Mutating a minibinder against a Clostridium immunity protein

The binder covers a mostly helical surface on an Immunity protein 30 domain-containing protein from Clostridium, whose sequence here may be just one domain. One side of this surface is crowded with glutamates and aspartates, and the other mixes small, aromatic and basic residues. All the structures and outcomes described are computed predictions, not measurements.

Target sequence: MIKNEELKLIEELGKIRFLDSDKEDDDEMEEEIEEKIERYENILFKLSESKEVSIISKLCSIAEDKATELSAVEYLLKVILKIVRNNDIEQGINQIIEGTLYMVPKARQKAIKLHIWILKDGNLRGKYIDALKNTQYEKKTVIKELLKEIMIMFKDEFNINEILQQI

Starting design, 86 residues: SREEIREVLRRIRRILEENGITVPSEEASNIRDLRRQFRNIRQGFAELISQFGDGENGDLDPDDPIFQRLRELFRRARRLFRELRR

Predicted starting complex, target first:
Amino acid sequence: MIKNEELKLIEELGKIRFLDSDKEDDDEMEEEIEEKIERYENILFKLSESKEVSIISKLCSIAEDKATELSAVEYLLKVILKIVRNNDIEQGINQIIEGTLYMVPKARQKAIKLHIWILKDGNLRGKYIDALKNTQYEKKTVIKELLKEIMIMFKDEFNINEILQQI
Amino acid sequence: SREEIREVLRRIRRILEENGITVPSEEASNIRDLRRQFRNIRQGFAELISQFGDGENGDLDPDDPIFQRLRELFRRARRLFRELRR
């Protein structure tokens, strides 16, 4: 069961997730943006210690390709993976698969990056493949389309063609 | 002061450069130029974080000393900008 404090932090994260740092605004607006970035990062730092894998799919839903402050969104993805690595990895991977359904299409680029990082991690890759073998057809199809895009983008550097034949 | 901001930005740029991310240094005589440099440096930080998932050497976790040091320097820069806005 997710703690009430963690739910409130995730809700706040969602309210501030559109971090637009590219505009040349007046000093007051620039200060407001910097305060949001700092709060976003501080919330993520607190959530990174969570023992509850079920927040992973909720964190995935926070990701946004339209957010122009890349450092904060990249940190979100790192926090997701930290929670996976520090808890039940198999359950964490299943949460990422579920969370990916909430990321496409609005955060498709962030989903691509997240899955590339999983494919590169020797401690996660095998459990990721096993999880996909056991994933419901409709969900699996979404992940397969994402994997096909990664395969094309990187000339199958990650041996995705072999993965697609197994799952 | 503007000098303190320049020093903080230089330190951030140095850390990024030591980790393979080059952010061009520019002469900055006014606050608008310093804010632009700060945004460019933050973009460099995003690039550093992106490289994190590429390594065989394990990934920098959110608690890595490099991230903590950079976050502290960013907070210091934000405070200095706020003080200068008068």

The starting design meets the target with its second and third helices and the loop between them. Mutations are always in the binder, and each mutant is built on the best design so far and compared with it.

F38R replaces a phenylalanine that rests against target E34. The mutant ranks better and is carried forward. The arginine keeps that packing and forms salt bridges with target E31 and E34, although binder R78 and R85 lose theirs to these glutamates. A long, flexible side chain probably suits this acidic patch better than a rigid ring.

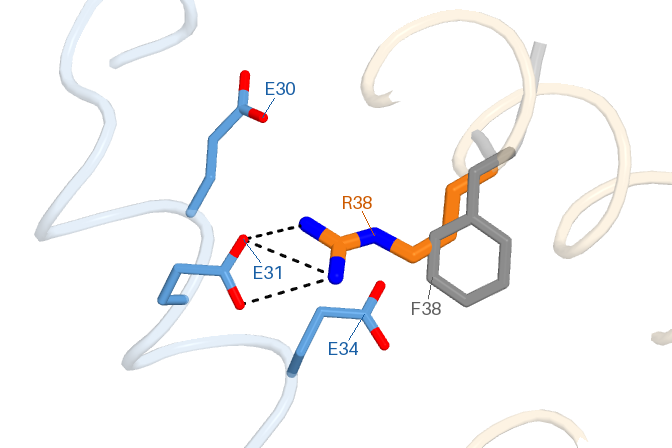
F38R near target E30, E31 and E34, with the old side chain in gray, the new one in orange and target residues in blue. Only one of the repeated predictions is pictured each time, with dashes for its possible hydrogen bonds; the text follows the consensus of the predictions, so the two can differ.

R75Q changes an arginine in the third helix that lies against target E38. The ranking hardly moves, and the mutation is not kept. Glutamine touches the same glutamate, which suggests that this contact needs no positive charge.

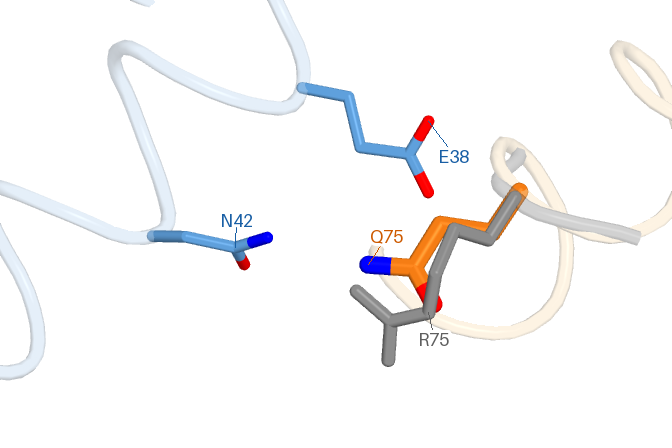
R75Q with target E38 and N42.

I49V shortens a second-helix isoleucine that packs against target S71, E74 and K78. This mutant scores below the best design so far. Valine still touches S71 and E74 but falls short of K78, so the extra carbon of isoleucine probably helps fill the space between the helices.

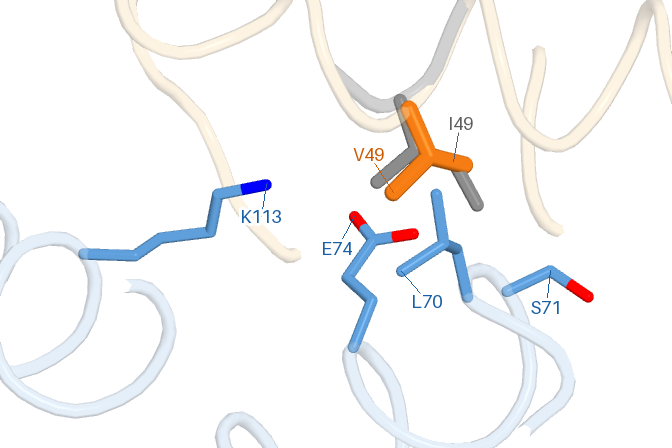
I49V with target L70, S71, E74 and K113, the old binder overlaid on the new pose.

In the third helix, R71Y replaces an arginine that makes a salt bridge with target E41 and a hydrogen bond with N42. It ranks far worse. The tyrosine lies against target Y75 instead, and binder Q68 loses contact with target F45. Binder R78 picks up E41, but this apparently cannot replace the polar links made from position 71.

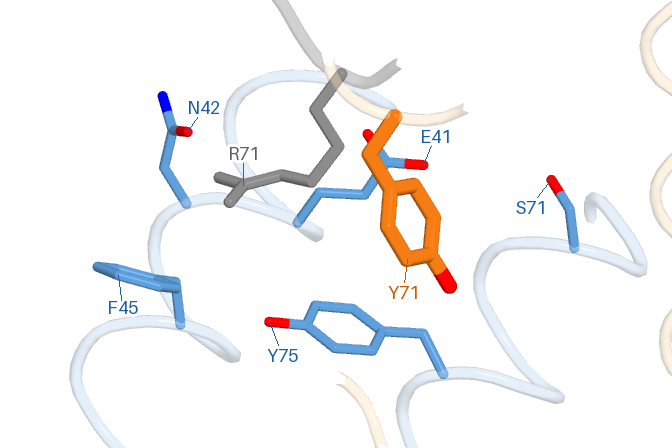
R71Y with target E41, N42, F45, S71 and Y75.

R35K keeps the charge of a second-helix residue that lies against target D27 and pairs with D27 and E31. The lysine version ranks worse. The salt bridges survive, but the packing shifts to target E30, and binder R42 and R71 lose hydrogen bonds to target S71 and N42. Arginine's broader tip may hold the helix in a better position.

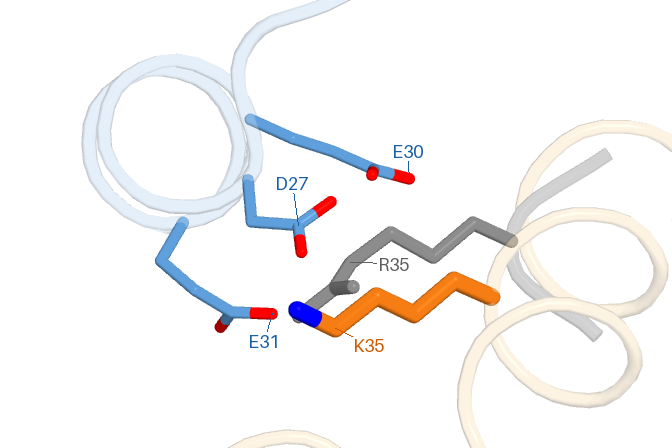
R35K with target D27, E30 and E31.

D59Y alters a loop aspartate that only grazes target R85. The mutant scores about level and is set aside. Tyrosine packs against R85, while binder R42 loses its hydrogen bond to target S71. Added contact at this edge seems to count for little.

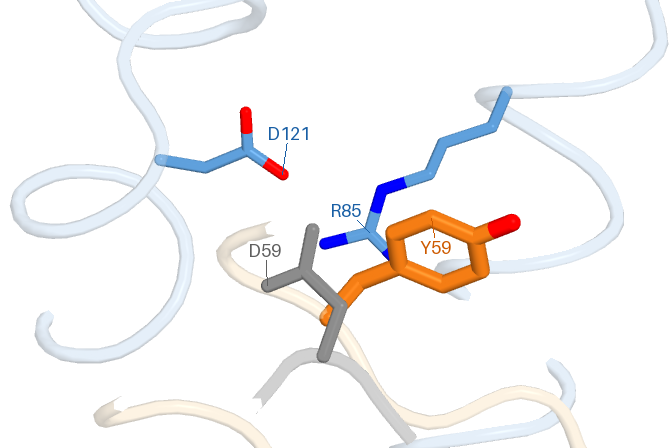
D59Y with target R85 and D121.

F45R replaces the second-helix phenylalanine that covers target S71. The result is a worse rank. The new arginine forms a hydrogen bond with S71 and a salt bridge with target E41, but binder R42 loses its bonds to those residues and binder R71 loses its salt bridge to E41. The added charge probably competes for partners that are already taken.

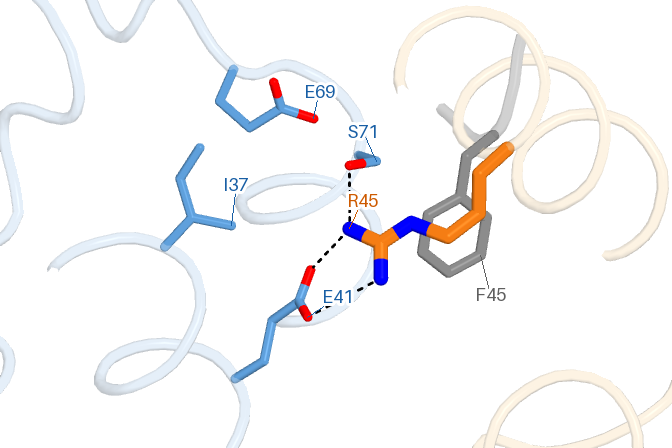
F45R with target I37, E41, E69 and S71.

S50Y enlarges a serine at the end of the second helix that only brushes target E74, K113 and W117. It scores below the best design so far. The tyrosine packs against K113 and no notable contact is lost, so the contacts do not explain the drop.

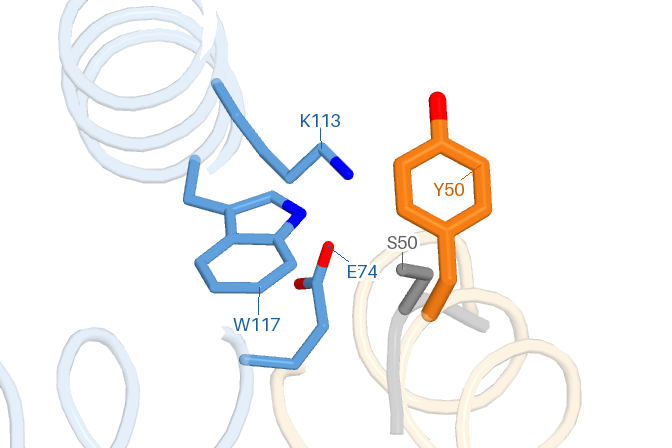
S50Y with target E74, K113 and W117.

A46G removes the methyl group of a second-helix alanine that sits against target L70 and S71. This mutant ranks far better and becomes the best design so far. Glycine itself makes only faint contact, but in the binder's loop D61 gains a salt bridge with target K82, and D63 gains packing against target F45 and a hydrogen bond to S48. Glycine usually destabilizes a helix, yet here the extra room may let the binder settle into a better fit.

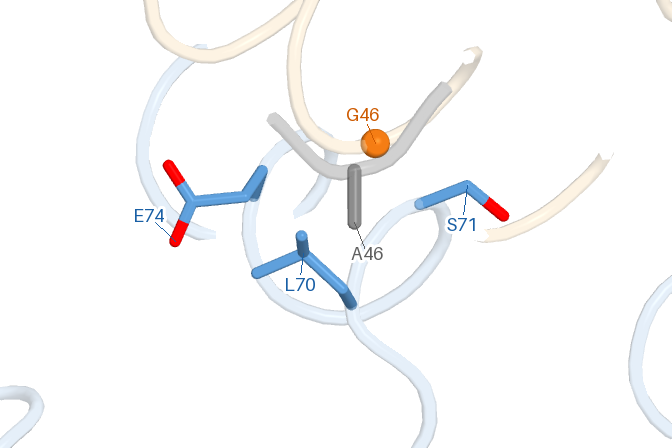
A46G with target L70, S71 and E74.

F81R changes a third-helix phenylalanine that rests on target E31. The mutant ranks worse. The arginine lies against target E30 without forming a salt bridge, and although other binder arginines gain partners, binder R35 loses its hold on E31. Another positive charge may simply reshuffle a crowded network.

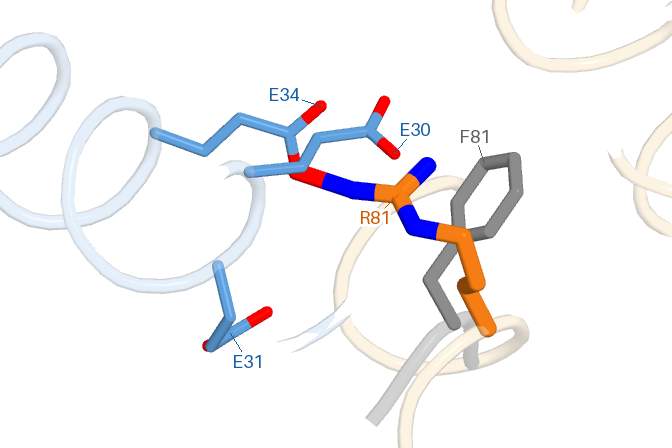
F81R with target E30, E31 and E34.

R71P replaces the arginine that now lies against target E41 and Y75 and forms a salt bridge with E41. It scores far below the best design so far. Proline scarcely reaches E41, binder D61 loses target K82, and binder P62 loses target Y75 and V79. As with tyrosine, the missing salt bridge is a likely cause, and proline may also distort the helix.

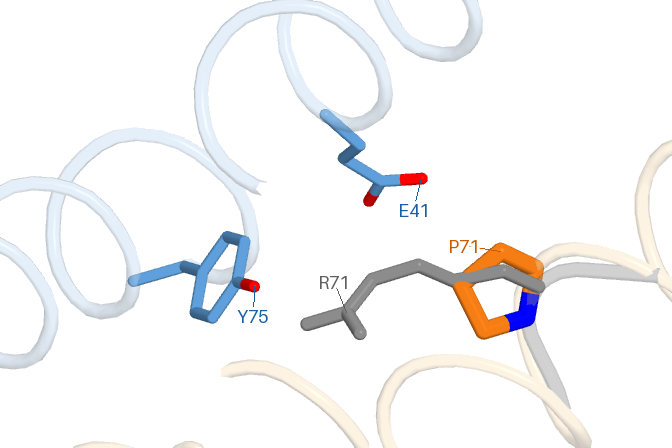
R71P with target E41 and Y75.

G46R puts a long, charged side chain where glycine sits in light contact with target L70, S71 and E74. This ranks far worse. The arginine forms a salt bridge with target E69, but the loop loses the bonds from D61 and D63 to target K82 and S48 that appeared with A46G. Glycine ranks ahead of both alanine and arginine, so room seems to be what this position needs.

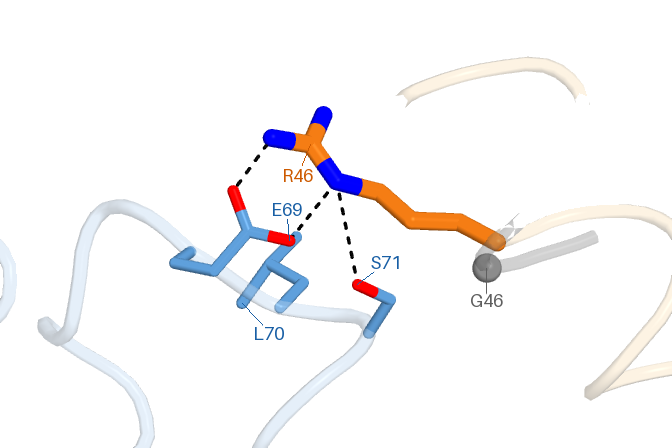
G46R with target E69, L70 and S71.

R38M removes the charge from the arginine that packs against target E34 and pairs with E31 and E34. The mutant ranks about the same, and arginine stays. Methionine keeps the packing, while binder R39 and R42 gain salt bridges with target E24 and E69. The earlier gain at position 38 may therefore owe more to shape than to charge, or these neighbors may be compensating.

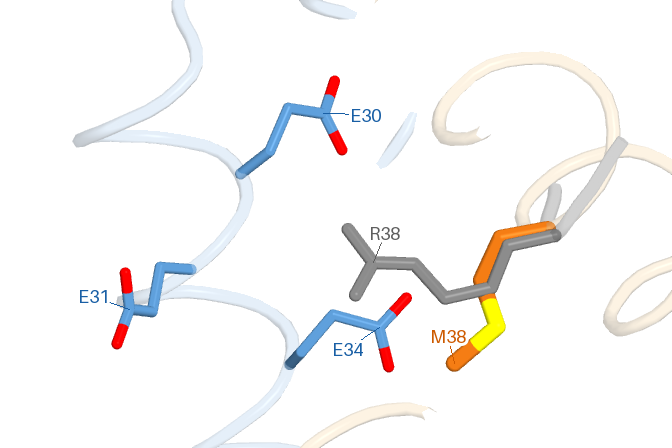
R38M with target E30, E31 and E34.

D54Y replaces a loop aspartate that forms a salt bridge with target K120. There is no real change in rank, and the mutation is dropped. Tyrosine packs against target W117 instead, apparently an even trade.

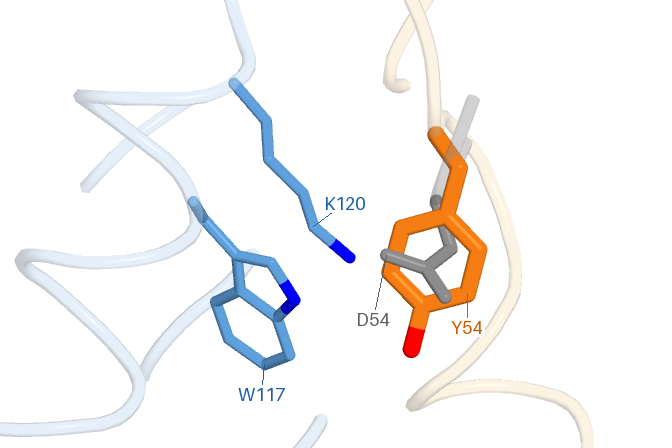
D54Y with target W117 and K120.

R78F changes a third-helix arginine that lies across target E34 and E35 and pairs with E38. The mutant scores far below the best design so far. Phenylalanine keeps the packing but cannot make the salt bridge, and the bonds from binder R42, S50 and D61 to target S71, E74 and K82 also disappear. The charge probably helps position the whole binder.

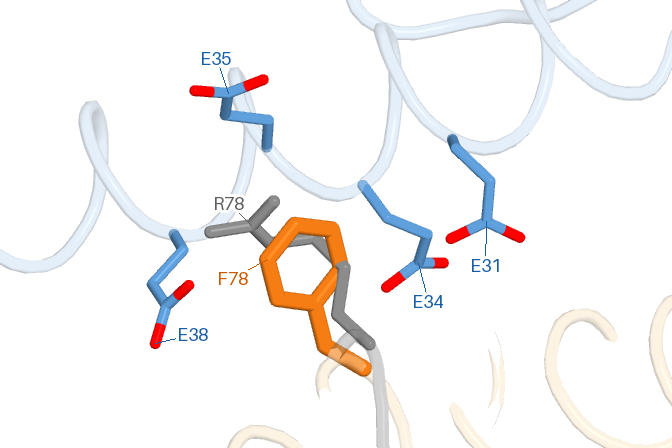
R78F with target E31, E34, E35 and E38.

I31P/R85I changes a second-helix isoleucine that has no consistent target contact, along with an arginine near the C-terminus that rests on target E31. The double mutant ranks better and is kept. Proline still makes no lasting contact, and the new isoleucine packs against target D27. Binder R78 and R82 gain salt bridges with target E35 and E28. The end of the third helix may sit better, but neither mutation is tried alone, so the credit cannot be assigned.

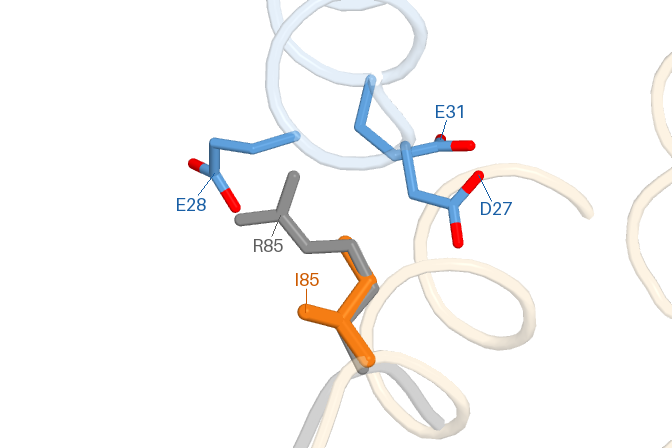
R85I with target D27, E28 and E31.

The best design overall is I31P/F38R/A46G/R85I. It ranks far better than the starting design, and its interface is predicted with confidence.

Final design: SREEIREVLRRIRRILEENGITVPSEEASNPRDLRRQRRNIRQGFGELISQFGDGENGDLDPDDPIFQRLRELFRRARRLFRELIR

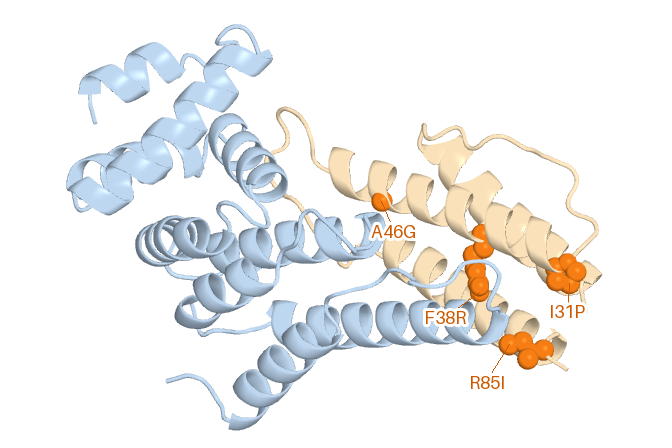
The final complex, with the target in pale blue, the binder in pale orange and side chains that differ from the start as orange spheres.

The predictions favor a binder that lines the target's acidic stretch, from D27 to E41, with well-placed arginines. Binder R71 and R78, paired with target E41 and E38, are the costliest of these to replace, and arginine is preferred to lysine at binder position 35. Position 38 does well with a long, flexible side chain, either arginine or methionine, and position 75 tolerates glutamine.

Opposite target L70, S71 and E74, the predictions favor glycine at binder position 46, flanked by phenylalanine at 45 and isoleucine at 49, with serine ahead of tyrosine at 50. In the best design, the binder's loop lays P62 against target Y75, K78, V79 and K82, and pairs D61 and D63 with K82. Tyrosines at loop positions 54 and 59 bring no predicted gain. The changes to avoid are bulk at position 46, a shorter side chain at 49, removal of the arginine at 71 or 78, and extra arginines at 45 or 81, where the nearby target glutamates already have partners.